# Swaps in a nanobody against a PepSY domain-containing protein

Target, a PepSY domain-containing protein from Bdellovibrionota, or possibly one domain of it: MKKVIIGSLLFASSLALAAKSADMASKFVPNSKVVHETSKEVKMQTDHGSLIDIEFGMDGAFNEASGTNVDKDVFNPPDKMLTLKDAVAAAKKAGKNPVGKWSLEKGTLTGWAYEFQGFENGKEMEYVIDAKSGELKKAKKD

Starting nanobody: DVQLQASGGGSVQAGGSLRLSCVASQNLSSNWRMGWYRQVPGSQRERVALISILGTSYAGSVEGRFTISRDNAKNSIYLQMNNLKPEDSAVYYCRARKSPDYWGQGTQVTVSS

Structure prediction before any mutation:
């Protein structure tokens, strides 16, 4: 009895958090649909067929997003962070040309930042753009 | 086509320490976003720690007690877990976060009170 009740409560709590997470994710990614949702992770399928993966923490707060098509993906993060479009524009203003994959996360070295892939002189590059200021924090090979 | 093998789990008394290892089947550049997740039966996996070009990040419940690290020469990441508590008992998984994402097999951590 108690084991079943505990399982039911955990399942019901997970469903409520998943619905909240999915609602938040739908605001972050316009013109998309939810194709997978849990309390911790929501996958959004864009109108151009790519997936944007959004991860949430224990309190339901936004932790991270990533996608595969920096040219066509649309992402509007919370908390006064730059949109994906504006972060890409900031990278281009710094002379860097993002391609393909992107992510947005917080780290101890940078705070909130976008990571972009790029190519320079035949070498794969990683670009780090501050998610609030648009400052180029790193341009690192490989 | 990347395989991850997590190991180092076991049983320990509360207050003890364990070190988890995750070995990749091929070279991972320093730009890969790597992490440790844990799951208690009946719950969703939760992120415990992440290491990337942005540095590290930790779940609040483990901050100050757990340390993620990377050794690129060994294609490995580690999770040093200190001052373990019974609520840290879970199956721990490593994840290489790229498209597609790759997950390791779990390693069980059991902390006795």

The site lies mostly on target strands rich in glutamate, including Glu55, Glu64, Glu105 and Glu115, beside a loop at Thr108 and Leu109. Numbering is sequential along each chain and follows no antibody scheme.

All structures and outcomes here are a model's unverified predictions. Each candidate is compared with the parent sequence, the best design so far.

## R33L and S57N

Binder Arg33, in CDR1, forms salt bridges with target Glu64 and Glu105, while Ser57, in CDR2, grazes target Lys106. Do R33L and S57N favor or disfavor complex formation?

They are predicted to disfavor it strongly. No reliable bound arrangement emerges, so contacts cannot apportion blame.

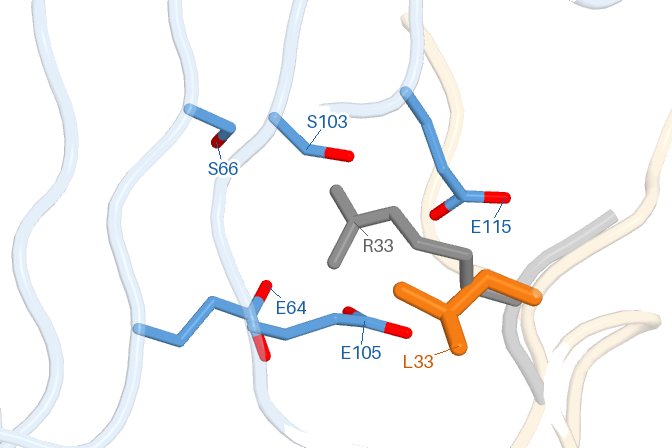
R33L overlaid on the parent's pose, old side chain gray and new orange, with target Glu64 and Glu105 in blue. Dashes in these pictures mark polar contacts in a single prediction; the description keeps to bonds found in a majority of the models.

## R97N

Binder Arg97, in CDR3, pairs with target Glu55 and Glu64. Is there any binding penalty from R97N?

Yes, a penalty is predicted. Asn97 only brushes target Lys101, probably being too short, as well as uncharged, to hold the glutamates.

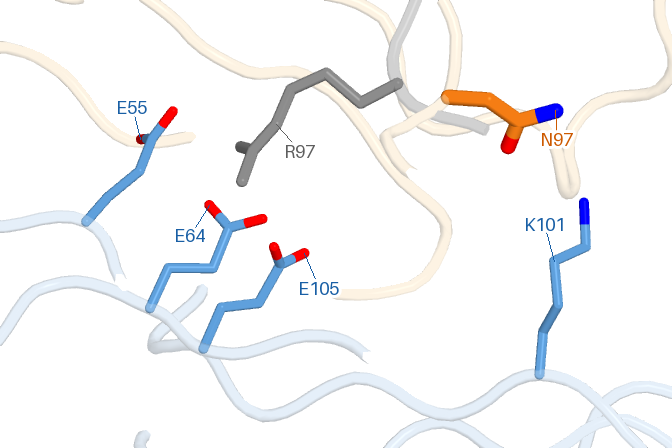
R97N with target Glu55, Glu64 and Lys101.

## N31T and L54V

In CDR1, Asn31 rests against target Glu126 and Asp142. In CDR2, Leu54 contacts target Glu105, Thr110, Ala113 and Val128, and pairs its backbone with the loop. How does the candidate with N31T and L54V bind?

More tightly than the parent sequence, in the model, and both swaps are kept. Thr31 hydrogen-bonds to target Asp142, and Val54 extends the backbone pairing to target Thr110, though binder Arg33 loses its bridge to target Glu105. Either new bond may contribute.

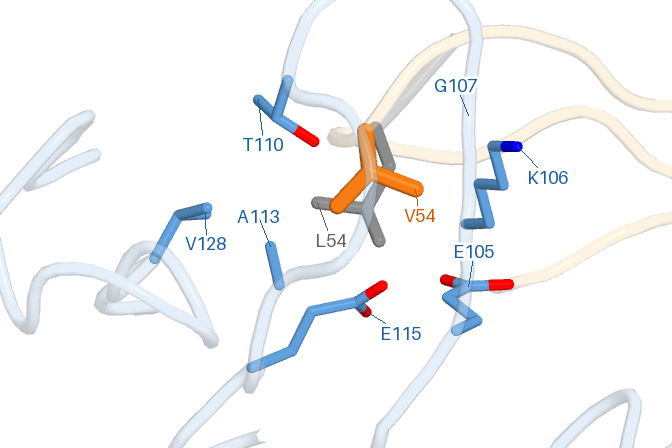
L54V with target Glu105, Thr110 and Glu115.

## R33N

Binder Arg33 now bridges to target Glu64 and leans on target Ser103 and Glu105. What is the expected outcome of R33N?

Binding is likely to be greatly impaired. Asn33 hydrogen-bonds to target Glu105, but a neutral amide apparently cannot replace the salt bridge.

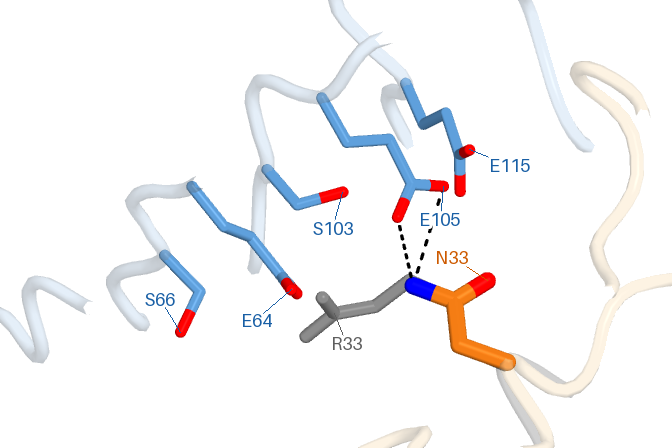
R33N with target Glu64, Ser103 and Glu105.

## R33I

Does R33I, replacing that same binder partner of target Glu64, impair binding?

Yes, severely, by prediction. The model finds no dependable placement, plausibly because a hydrocarbon leaves the clustered acids uncompensated.

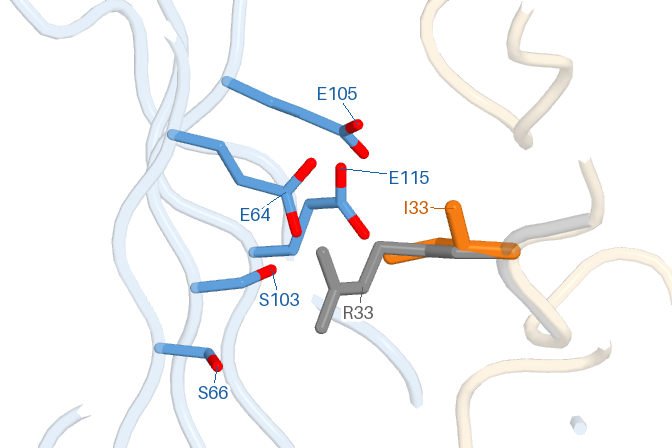
R33I overlaid on the parent's pose, with target Glu64 and Glu105.

## S52H

Binder Ser52, in CDR2, hydrogen-bonds to target Glu105. Will the target be bound less tightly after S52H?

Yes, far less tightly in the prediction, with no trustworthy complex to inspect. A ring may not fit where the small hydroxyl sits.

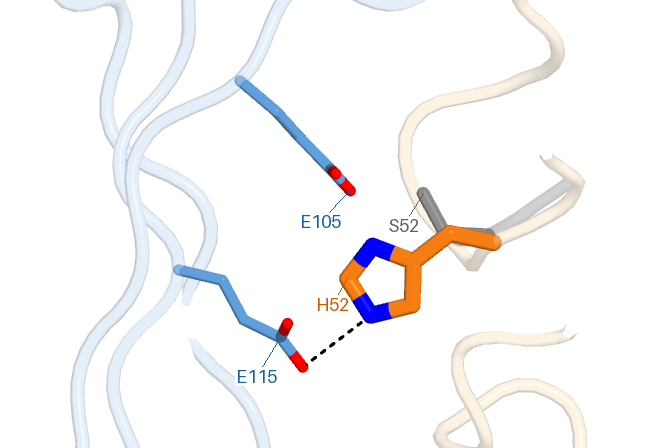
S52H with target Glu105 and Glu115.

## R95Y and R97Q

In CDR3, Arg95 pairs with target Glu55, and Arg97 with target Asp53, Glu55 and Glu64. Is complex formation favored or disfavored by R95Y and R97Q?

It is heavily disfavored in the model, and the nanobody shifts position. Tyr95 finds no lasting partner, and Gln97 lies against target Lys101. Losing both positive charges probably loosens the hold on the acidic strands.

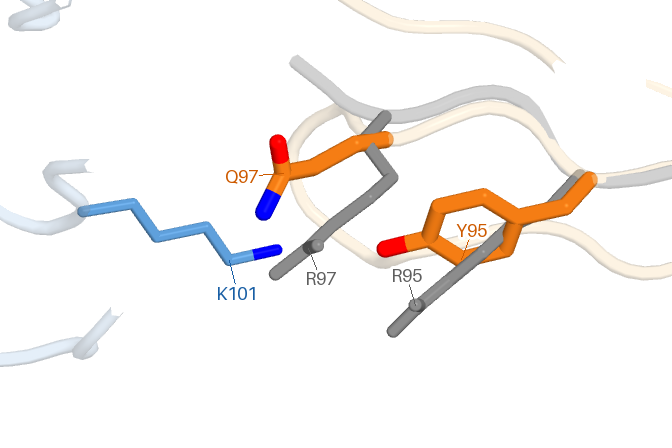
R95Y and R97Q with target Lys101, the old binder overlaid on the new pose.

## I53L

Binder Ile53, in CDR2, nestles among target Glu115, Glu126, Val128, Lys138 and Lys140. Does I53L carry a penalty?

None is predicted, and no bonus either, so Ile53 stays. Leu53 touches fewer neighbors but retains target Glu126 and Val128, suggesting that a similarly sized aliphatic group suffices.

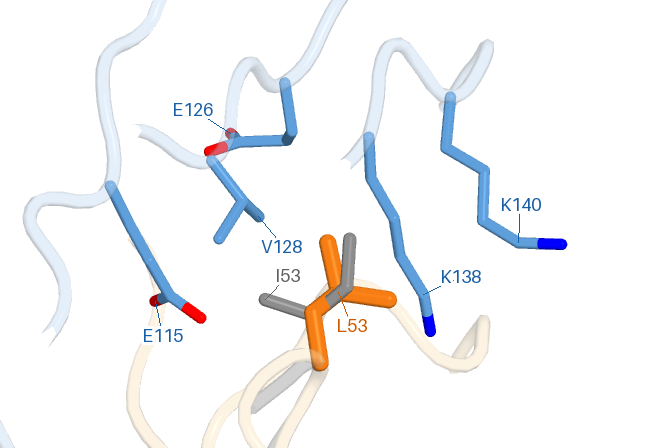
I53L with target Glu126, Val128 and Lys138.

## I53T and R97I

Binder Ile53 covers the patch around target Val128, and binder Arg97 bridges to target Asp53, Glu55 and Glu64. How does binding compare after I53T and R97I?

It is computed to be much weaker, with no convincing bound position. Lost charge would fit the R97N result, though reduced nonpolar contact may also matter.

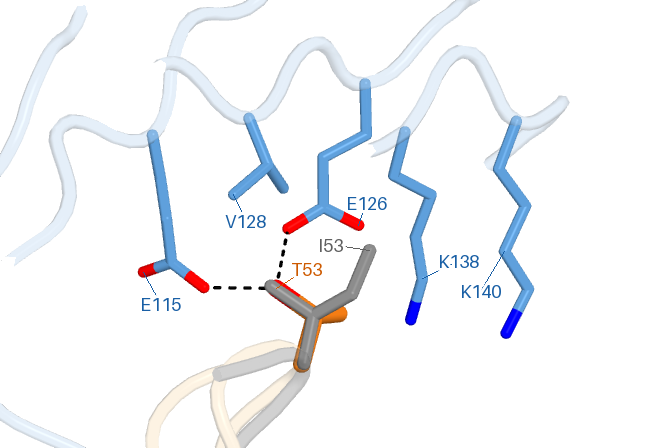
I53T with target Glu126, Val128 and Lys138.

## P100G

Binder Pro100, in CDR3, makes no consistent contact with the target. What should be expected of P100G?

Improved binding is predicted, and the swap joins the parent sequence. Gly100 merely skims target Lys101. Binder Arg33 regains its bridge to target Glu105, while binder Arg47 loses one to target Glu55. A freer backbone may let the nanobody settle differently.

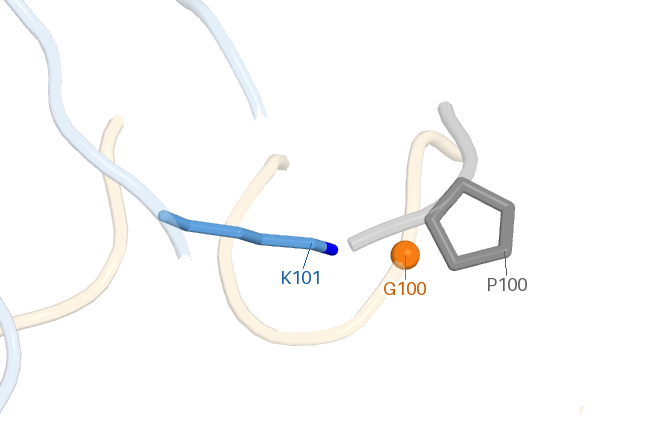
P100G with target Lys101.

## I53F

Binder Ile53 still reaches target Glu126, Val128, Lys138 and Lys140. Does I53F impair binding?

Yes, modelled binding suffers. Phe53 keeps target Val128 but turns toward target Glu105, Ala113 and Tyr114, giving up a backbone hydrogen bond to target Lys138. The ring seems too bulky for the original niche.

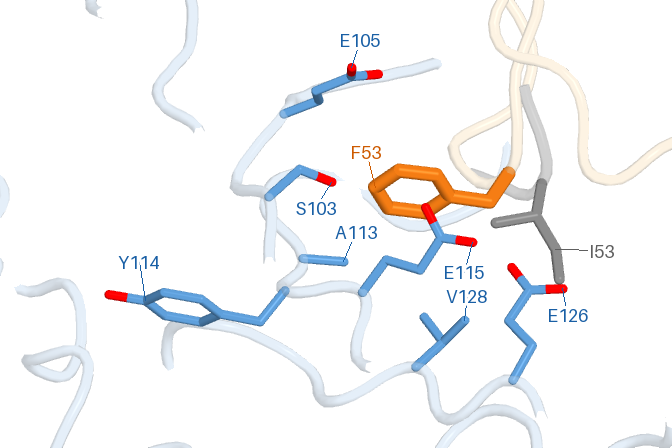
I53F with target Ala113, Tyr114 and Val128.

## I53L and S57N

Binder Ile53 sits on the target's Val128 patch, and binder Ser57 scarcely reaches target Lys106. Will the target be held less tightly after I53L and S57N?

No, more tightly, the model predicts, and both are carried forward. Leu53 stays on the patch, and Asn57 hydrogen-bonds to the backbone of target Lys106. That bond may explain the gain, since I53L alone is neutral, albeit in an earlier parent sequence.

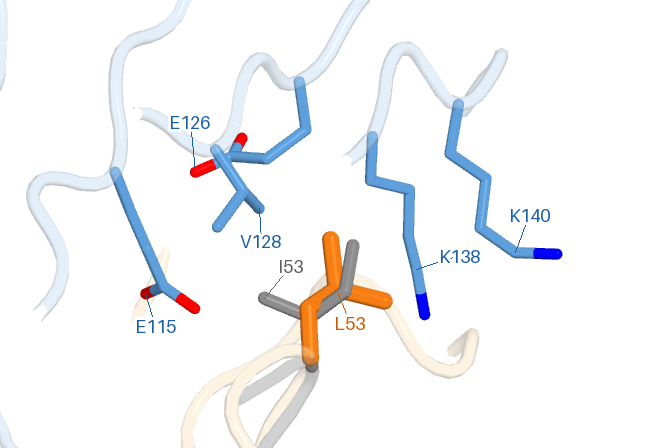
I53L with target Glu126, Val128, Lys138 and Lys140.

## V54K

Binder Val54 touches target Glu105, Gly107 and Glu115, and pairs its backbone with target Thr108 through Thr110. Does V54K favor or disfavor the complex?

It disfavors it in the model. Lys54 forms salt bridges with target Glu105 and Glu115 but loses the backbone bond to target Thr110. Those acids already pair with binder Arg33, so another charge may not repay the cost of shedding water.

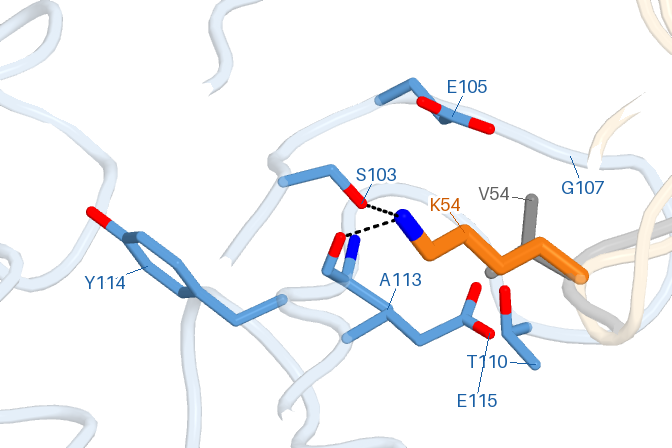
V54K with target Glu105, Thr110 and Glu115.

## S52V and S99W

Binder Ser52 hydrogen-bonds to target Glu105, and the backbone of Ser99, in CDR3, to target Lys101. Is there any cost to S52V with S99W?

Yes, a large predicted one. Val52 touches the glutamate without bonding, while Trp99 keeps its backbone bond and adds contact with target Gln117. The missing hydroxyl is a plausible cause, but neither swap is tested alone.

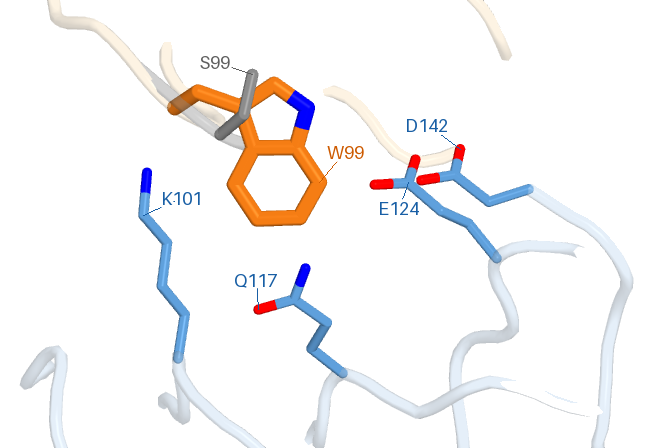
S99W with target Lys101 and Gln117.

## R33K

Binder Arg33 now bridges to target Glu64, Glu105 and Glu115. How does the R33K candidate bind by comparison?

More weakly, according to the prediction. Lys33 keeps target Glu64 and Glu105 but misses Glu115. Arginine's broad guanidinium group probably spans the cluster better than a single amine.

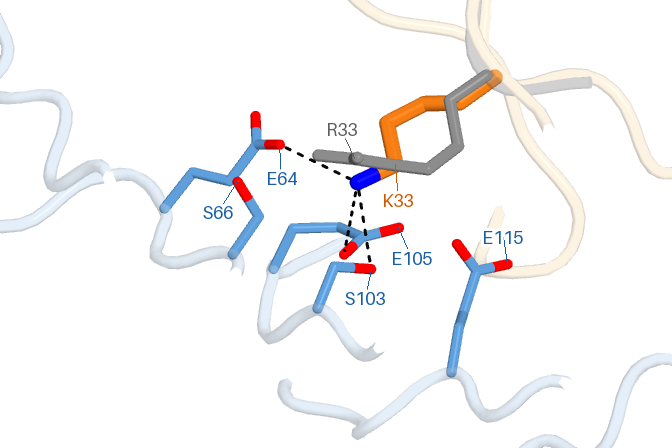
R33K with target Glu64, Glu105 and Glu115.

## V54L and N57K

Binder Val54 and Asn57 bond to the target backbone, at Thr108 through Thr110 and at Lys106 respectively. What is the outlook for V54L with N57K?

Binding is expected to be much impaired. Leu54 drops the bond to target Thr110, Lys57 switches to target Asn63, and binder Ser52 loses its bond to target Glu105. Together the swaps appear to unsettle CDR2.

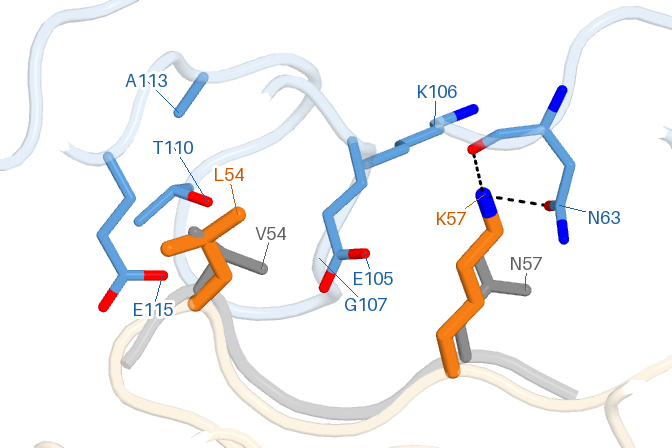
V54L and N57K with target Asn63, Lys106 and Thr110.

## V54F and G55L

Binder Val54 pairs with the target loop, and its neighbor Gly55 lightly touches target Gly107, Thr108 and Leu109. Do V54F and G55L harm binding?

Yes, badly, in the model, which cannot place the nanobody with confidence. The added bulk may keep the two backbones apart.

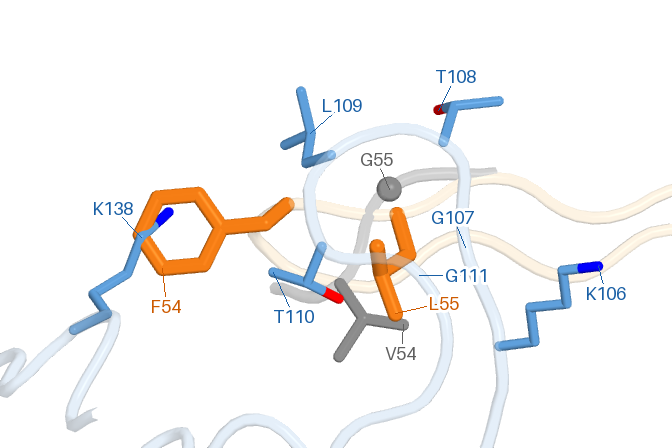
V54F and G55L overlaid on the parent's pose, with target Gly107, Thr108 and Leu109.

## What does this target want from a binder?

The best design carries N31T, I53L, L54V, S57N and P100G. It is predicted to bind far better than the start, with a confidently modelled interface.

Final nanobody: DVQLQASGGGSVQAGGSLRLSCVASQNLSSTWRMGWYRQVPGSQRERVALISLVGTNYAGSVEGRFTISRDNAKNSIYLQMNNLKPEDSAVYYCRARKSGDYWGQGTQVTVSS

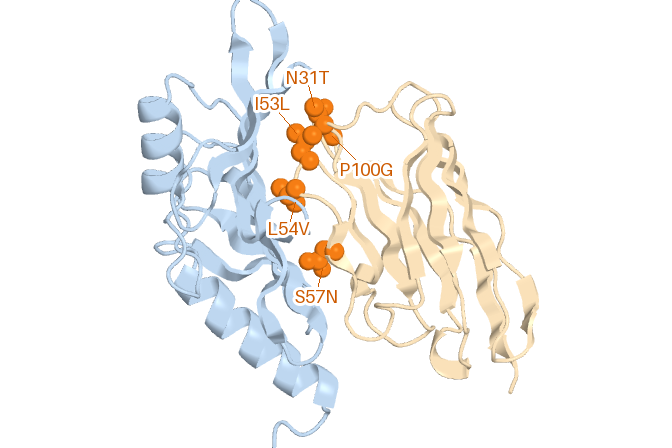
The final complex, target pale blue and binder pale orange, with changed side chains as orange spheres.

The predictions favor arginines facing the acidic strands: binder Arg33 against target Glu64, Glu105 and Glu115, and binder Arg97 against target Glu55 and Glu64. Binder Arg95 and framework Tyr37 and Arg47 also engage this surface.

In CDR2 they favor a close fit: a small hydroxyl at 52, a medium aliphatic side chain at 53, compact valine and glycine at 54 and 55 along the target loop, and an amide at 57. Elsewhere on the binder they favor flexible Gly100 and hydrogen-bonding Thr31, though the latter's benefit is not separated from Val54's.

They argue against replacing binder Arg33 or Arg97, crowding CDR2 with large side chains, or adding lysine at 54 simply because acids lie nearby.